# Fitting a nanobody to an acidic patch on a cytochrome P460 protein

A glutamate sits on a strand of our target, close to an aspartate, forming a negatively charged patch beside hydrophobic side chains. The target is a cytochrome P460 domain-containing protein from Sandaracinus amylolyticus.

Target sequence: MRRSSLLLAALVLVGCPGPEPAAPVFPADYASTFVEVRDCRRSPEHELAFIRVLASPDAAGVYTSRTGTFPVGAVILKEEHASEGCDDPIGWTAMRREDGDAWRWQDVAPDRVVIEDGAIARCAACHARCVAPDQGFEQTCAEP

Starting nanobody: EVQLVESGGGLVQAGGSLRLSCVASGITISDEYLAWYRQPPGNERDWVATIYKDKTKYADSVKGRFTVSRDNAKNTLYLQMNSLEPEDTATYYCWDRYAHIWGQGTLVTVSS

Here is the predicted structure of the unmutated complex.
């Protein structure tokens, strides 16, 4: 029995796929396909990073005019940098517009690994105050 | 509960060296996004160095003098500081981006 050829064809264990990490909500070529809507400035609220803001093409006009509504699928991307040149990202934070006037938030490492994704309470809590007319627009806090 | 605890600060003469340690508990740091920041007296907290996986980056003011590293077996982040200058005087903090936590800081004083 121990040496029996019940060797089963070594079951090639096709394991169930493990949970996939979330993918970034912004494309790898965003630098050429997104629109810069705010130049590089220091942000005390984002761990003192220097922040450049970009928007997907369908969001850029809404962002810069501070009027209208962001369409579903619109992306606002904060490119985070250690230095004021904004020439070597240390990561990103992103907002994607979802159905029902909701946002999907992401925190993304410089190799595009998504660290956090979804309804991130700390992001939502800080951004909730950024509403027109006096304190931002549609939860986007940084002025163009 | 996740904690970061810095140590190794102290008084050193200009030109000297120090190594700071940041011991993590409640998390495994092996693939974490970790950084050192510093806050000079009366100033804002400034970025010093970052380590993520096998990649390191440095502020221009410390490049070539400071080295960030980690020891996964000890769950500890290090900052080796060489050729210290009085302008390096600050409280040094470690930060874990994934965990969104800071350590309490360790004071480095560089005398001329």
């Amino acid at each position: 029995m121990r040496r029996s050829s019940l060797l089963l064809a070594a079951l090639v264990l096709v394991g169930c796929p493990g949970p996939e990490p979330a993918a970034p909500v912004f494309p790898a070529d965003y630098a050429s396909t997104f629109v810069e809507v705010r130049d590089c400035r220091r942000s005390p609220e984002h761990e003192l990073a220097f922040i450049r803001v970009l928007a997907s093409p369908d969001a850029a006009g809404v962002y810069t005019s501070r009027t209208g509504t962001f369409p579903v699928g619109a992306v606002i991307l904060k490119e985070e940098h250690a230095s004021e040149g904004c020439d070597d990202p240390i990561g990103w934070t992103a907002m994607r517009r979802e159905d029902g006037d909701a946002w999907r938030w992401q925190d993304v490492a410089p190799d595009r690994v998504v660290i956090e994704d979804g309804a991130i309470a700390r992001c939502a809590a800080c951004h909730a105050r950024c509403v027109a007319p006096d304190q931002g627009f549609e939860q986007t806090c940084a002025e163009p | 509960e996740v904690q970061l605890v810095e140590s190794g600060g102290g008084l050193v003469q200009a030109g000297g060296s120090l190594r700071l340690s940041c011991v993590a508990s409640g998390i495994t740091i092996s693939d974490e996004y970790l950084a050192w920041y510093r806050q000079p007296p009366g100033n804002e907290r400034d970025w010093v160095a970052t380590i993520y996986k096998d990649k390191t980056k440095y502020a221009d003011s410390v490049k070539g003098r400071f080295t960030v590293s980690r020891d996964n077996a000890k769950n500890t982040l290090y900052l080796q500081m060489n050729s210290l200058e009085p302008e390096d005087t600050a409280t040094y903090y470690c930060w874990d981006r994934y965990a969104h936590i800071w350590g309490q800081g360790t004071l480095v004083t560089v005398s001329s």

Every structure and binding outcome here is computed by a model that judges predicted interfaces, and none is measured.

That glutamate is the target's Glu80, and its neighbour is Asp107. At the start, both form salt bridges with Arg97 in the binder's CDR3 loop, while CDR2 lysines pair with target Asp88 and Asp111. We compare each mutant with the reference, the best design so far.

## Mutant 1

Together, p.Trp95Asn, p.Arg97Ser and p.Tyr98Lys make the modelled interaction far weaker. These CDR3 changes remove the arginine's charge and the rings resting against target Glu47 and Ile115. No reliable pose emerges, and we cannot single out one loss as the cause.

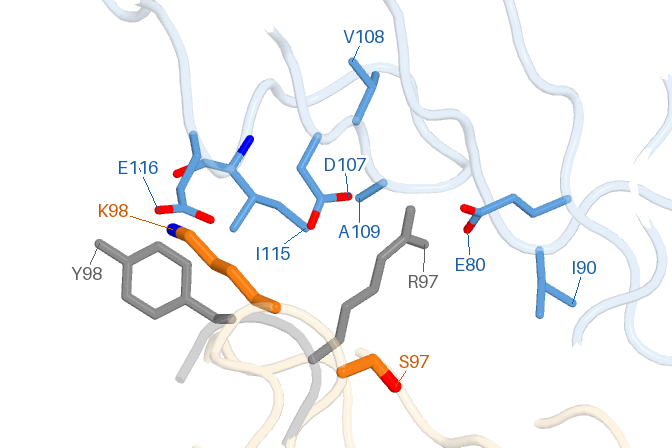
Changes p.Arg97Ser and p.Tyr98Lys are laid onto the earlier pose near target Glu80, Asp107 and Ile115, with old side chains gray, new ones orange and target residues blue. Throughout, dashed lines are the polar contacts of just the one model drawn; the discussion ignores those that don't recur across predictions.

## Mutant 2

With p.Tyr33Val and p.His100Arg, the nanobody is predicted to bind more tightly. In CDR1, valine keeps the contact with target Pro110 but gives up a hydrogen bond to the Ile90 backbone. In CDR3, position 100 trades hydrogen bonds to target Glu116 and Arg122 for a salt bridge with Glu80. A longer, reliably positive side chain plausibly suits this acidic patch, although neither change is tested alone. Both enter the reference.

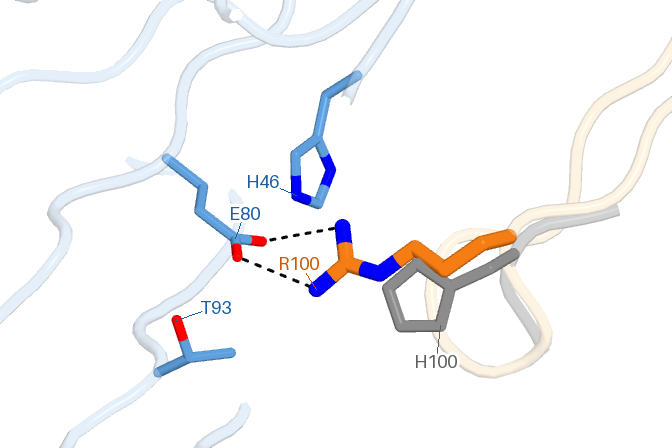
The p.His100Arg change appears near target His46, Glu80 and Thr93, with the old binder laid onto the new pose.

## Mutant 3

The combination of p.Lys55Phe, p.Lys57Tyr and p.Arg100Asn is strongly disfavored by the calculation. Binder Lys55 has no steady partner, but Lys57 pairs with target Asp88 and Arg100 with target Glu80. Losing positive charge may be responsible, though the model cannot place this mutant with confidence.

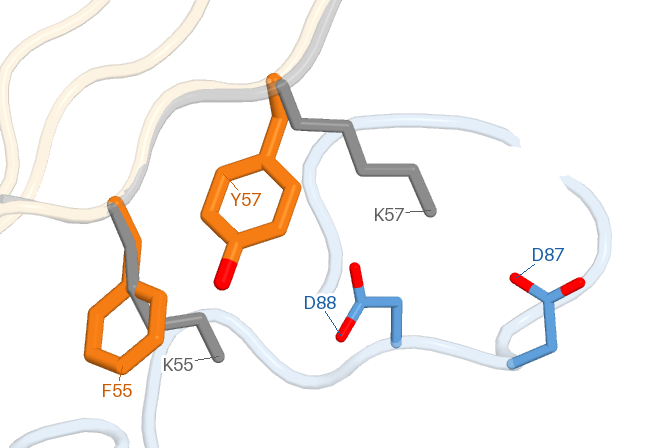
Changes p.Lys57Tyr and p.Lys55Phe are overlaid on the earlier pose beside target Asp87 and Asp88.

## Mutant 4

Introducing p.Val33Arg, p.Arg97His and p.Arg100Tyr is expected to hurt badly. The CDR3 arginines that meet target Glu80 disappear, and a long charged side chain replaces the valine against target Pro110. The pose is uncertain, but an arginine in CDR1 apparently cannot compensate.

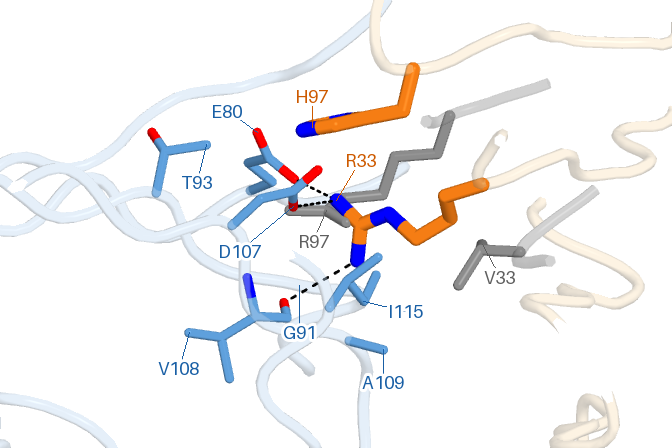
Changes p.Arg97His and p.Val33Arg are shown with target Glu80, Asp107 and Val108.

## Mutant 5

With p.Glu32His, p.Val33Phe and p.Tyr98Gln, the modelled interaction gets stronger. The phenylalanine reaches target Ile90 as well as Pro110, perhaps burying more hydrophobic surface. The glutamine stays against target Ile115 but loses the tyrosine's hydrogen bond to Glu116. Binder position 32 makes no lasting contact before or after. Elsewhere, binder Trp95 and Arg100 gain packing against target Glu47. All three changes carry forward and share the credit.

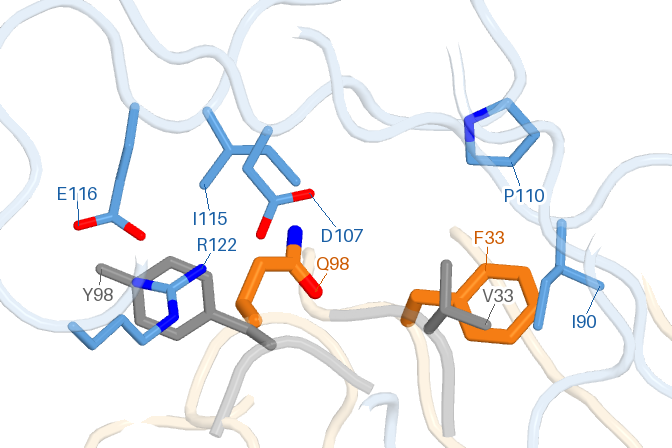
Changes p.Tyr98Gln and p.Val33Phe appear among target Ile90, Pro110, Ile115 and Glu116.

## Mutant 6

Pairing p.Lys53Gly with p.Lys57Tyr is predicted to destabilize the complex severely. These CDR2 lysines form salt bridges with target Asp111 and Asp88, respectively. Removing both may leave the loop poorly anchored, but there is no dependable pose to check.

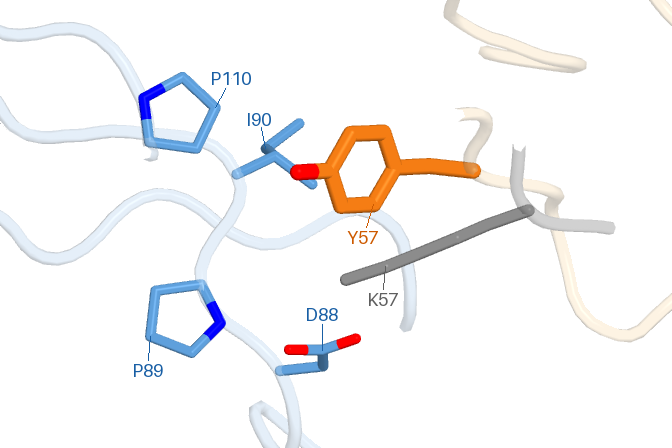
The p.Lys57Tyr change is drawn with target Asp88, Pro89, Ile90 and Pro110.

## Mutant 7

The mutant carrying p.Phe33Val, p.Arg97Phe and p.Arg100Lys is predicted to bind far more weakly. In the reference, binder Arg97 combines its salt bridges with hydrogen bonds to the backbone of target Trp92 and Val108. Phenylalanine can supply neither, making it a likely contributor, though the binding geometry is unresolved.

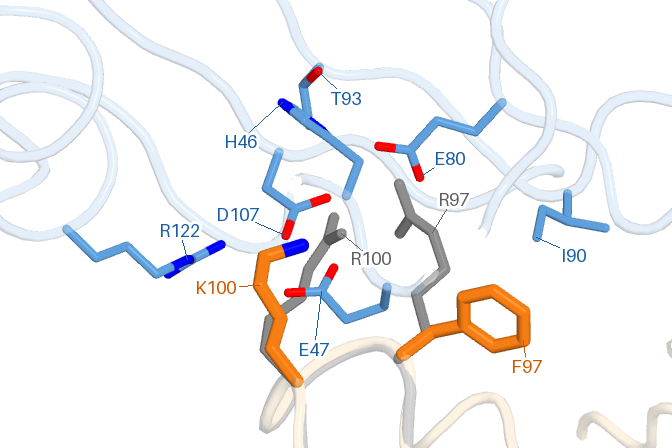
Changes p.Arg97Phe and p.Arg100Lys are superimposed on the earlier pose near target Glu47, Glu80 and Asp107.

## Mutant 8

Combining p.Asp31Asn with p.Lys57Tyr is expected to hurt. Binder position 31 has no steady contact in either form. At 57, the salt bridge to target Asp88 goes, and the tyrosine only grazes Pro110. Binder Arg97 also loses its hydrogen bond to target Trp92. In this setting, the ring seems to offer little in return for the charge.

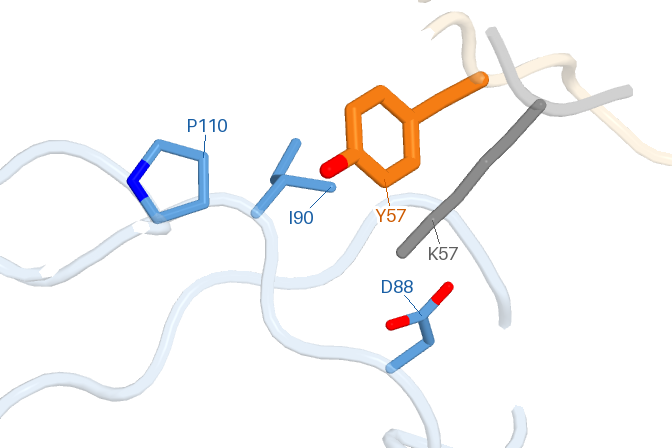
The p.Lys57Tyr change appears with target Asp88, Ile90 and Pro110.

## Mutant 9

After p.Phe33Met, p.Lys57Leu and p.Arg100Tyr, the modelled interaction gets much weaker. Methionine keeps target Pro110 but loses Ile90, which leucine now touches in place of the Asp88 salt bridge. Tyrosine hydrogen-bonds to target Glu47 and lies against Arg122, whereas arginine paired with Glu47, Glu80 and Asp107. The new neutral contacts probably cannot repay the lost charge pairing.

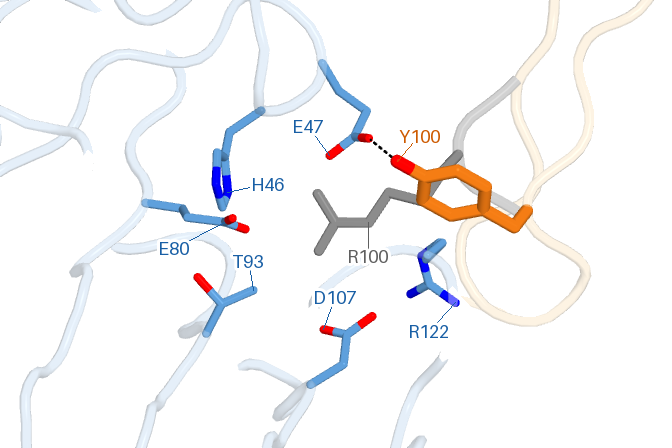
The p.Arg100Tyr change is shown among target Glu47, Glu80, Asp107 and Arg122.

## Mutant 10

The calculation heavily disfavors nothing in isolation here, since p.Phe33Asn, p.Gln98Met and p.Arg100Asn come together, but the set is predicted to bind far more weakly. Short, neutral asparagines replace both the ring against target Ile90 and Pro110 and an arginine serving the acidic patch. Without a trustworthy pose, the methionine's effect near target Ile115 is unknown.

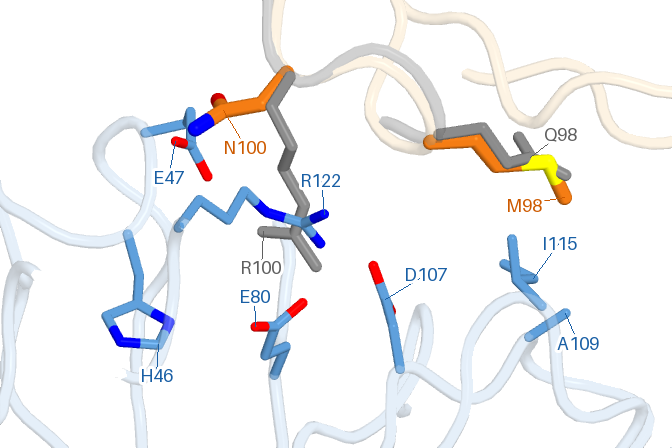
Changes p.Arg100Asn and p.Gln98Met are placed on the earlier pose near target Glu80, Asp107 and Ile115.

## Mutant 11

Making p.Phe33Trp and p.Arg97Asn is predicted to destabilize the complex greatly. Tryptophan adds bulk where phenylalanine meets target Ile90 and Pro110. Asparagine is uncharged and probably too short to span target Glu80 and Asp107. The model settles on no convincing arrangement.

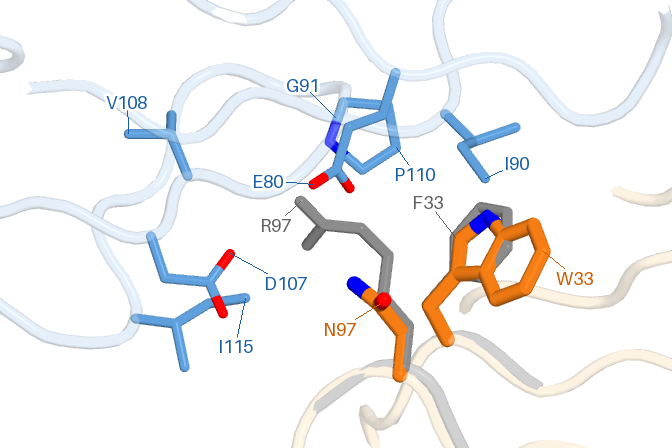
Changes p.Arg97Asn and p.Phe33Trp are laid onto the earlier pose beside target Glu80, Ile90, Asp107 and Pro110.

## Mutant 12

With p.Tyr52His, p.Arg97Lys and p.Arg100Tyr, predicted binding is far weaker. Lysine preserves the salt bridges to target Glu80 and Asp107 but not the backbone hydrogen bonds, and position 100 loses its charge pairing. The whole pose shifts. Binder His52 meets target Val113 and Ile115 instead of Ala109, Pro110 and Asp111, and binder Lys53 also parts from Asp111.

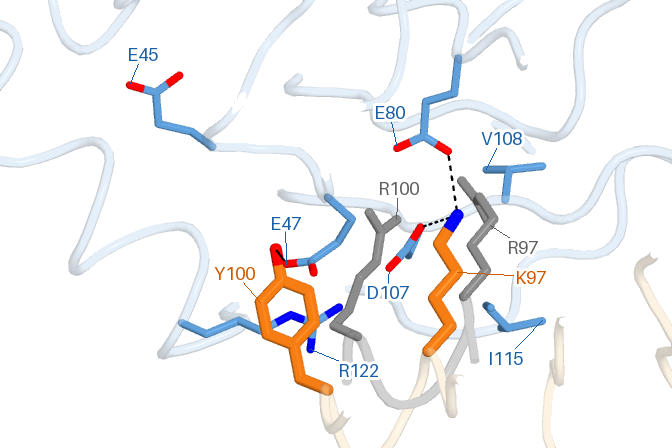
Changes p.Arg97Lys and p.Arg100Tyr appear with target Glu47, Glu80, Asp107 and Arg122.

## Mutant 13

The pair p.Phe33His and p.Arg97Lys is disfavored by the calculation. Histidine retains target Ile90 but loses Pro110. Lysine again pairs with target Glu80 and Asp107 while missing the backbone of Trp92 and Val108. This suggests that arginine's broad, hydrogen-bonding guanidinium group matters beyond its charge, although the histidine may share the blame.

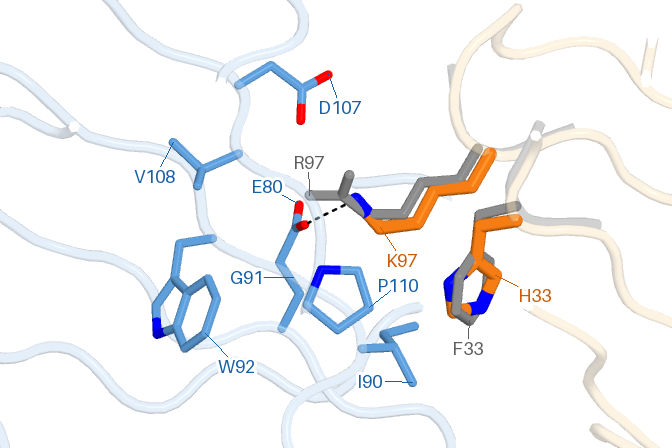
Changes p.Arg97Lys and p.Phe33His are drawn with target Glu80, Trp92, Asp107, Val108 and Pro110.

## Mutant 14

Together, p.Trp95Tyr and p.Arg97Tyr are expected to hurt greatly. In the reference, binder Trp95 rests against target Glu47 and Ile90. A smaller ring may fit less well there, and tyrosine at 97 cannot replace the salt bridges. With no reliable pose, this remains an inference.

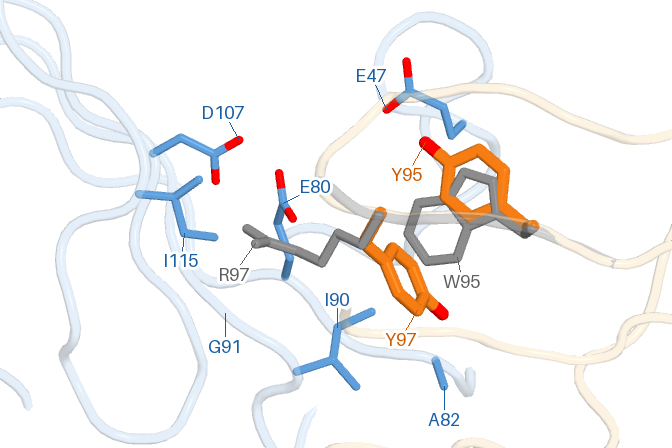
Changes p.Arg97Tyr and p.Trp95Tyr are overlaid on the earlier pose near target Glu47, Glu80, Ile90 and Asp107.

## Mutant 15

Combining p.Phe33Val, p.Asp54Glu and p.Lys57Tyr is predicted to stabilize the complex. Valine still touches target Ile90 and Pro110, and binder position 54 remains without a steady partner. Tyrosine exchanges the salt bridge to target Asp88 for a hydrogen bond and settles against Ala82 and Ile90. In the binder's framework, Tyr37 gains contact with target Glu47 and Leu48, while binder Glu44 and Arg45 release target Arg42.

Why does this tyrosine sit differently from the one in mutant 8? Perhaps the smaller residue at 33 leaves it room beside target Ile90, though no mutant isolates that effect. All three changes join the reference.

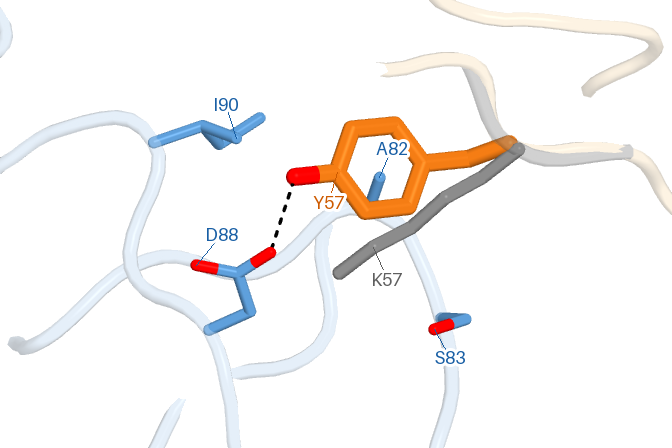
The p.Lys57Tyr change appears near target Ala82, Asp88 and Ile90, with the old binder laid onto the new pose.

## Mutant 16

With p.Lys53Arg and p.Tyr57Met, the modelled interaction gets weaker. Arginine maintains the salt bridge to target Asp111. Methionine merely brushes target Asp88, losing the tyrosine's hydrogen bond and packing, and binder Tyr37 lets go of target Glu47 and Leu48. The contacts point to position 57 as the likelier cause.

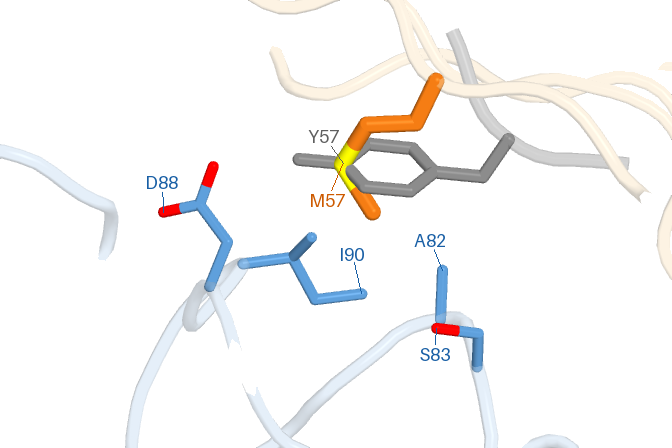
The p.Tyr57Met change is shown with target Ala82, Ser83, Asp88 and Ile90.

## What this target wants

The best design overall is mutant 15, predicted to bind far more tightly than the start, with a confidently modelled interface. It carries p.Glu32His, p.Tyr33Val, p.Asp54Glu, p.Lys57Tyr, p.Tyr98Gln and p.His100Arg.

Final sequence: EVQLVESGGGLVQAGGSLRLSCVASGITISDHVLAWYRQPPGNERDWVATIYKEKTYYADSVKGRFTVSRDNAKNTLYLQMNSLEPEDTATYYCWDRQARIWGQGTLVTVSS

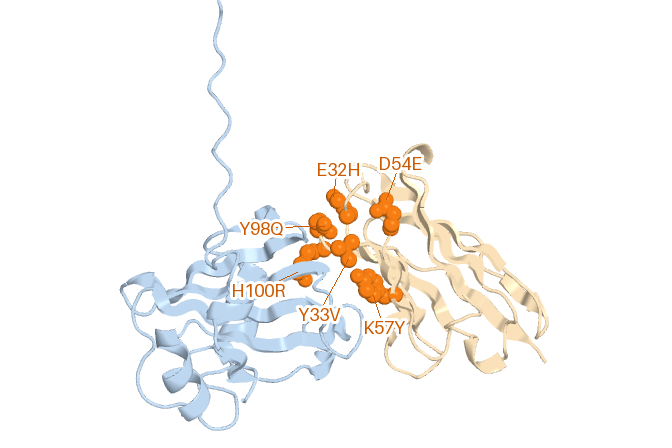
The final complex shows the target in pale blue and the binder in pale orange, with side chains that differ from the start as orange spheres.

The predictions favor arginines at binder positions 97 and 100, facing target Glu47, Glu80 and Asp107, with Arg97 also bonding to the target's backbone. Every mutant that replaces either arginine fares worse, even with lysine, though always alongside other changes.

Around this core, they favor a hydrophobic side chain at binder position 33 against target Ile90 and Pro110. Phenylalanine works alongside Lys57, while Tyr57 is favored in a design with Val33 and both arginines intact. The best design also keeps binder Trp95 against target Glu47, binder Gln98 against target Ile115, and binder Tyr52 and Lys53 bonded to target Asp111. Its Lys55 now supplies the salt bridge to target Asp88.

The calculations argue against stripping positive charge from CDR3, or giving up a CDR2 salt bridge without gaining packing and hydrogen bonding in return.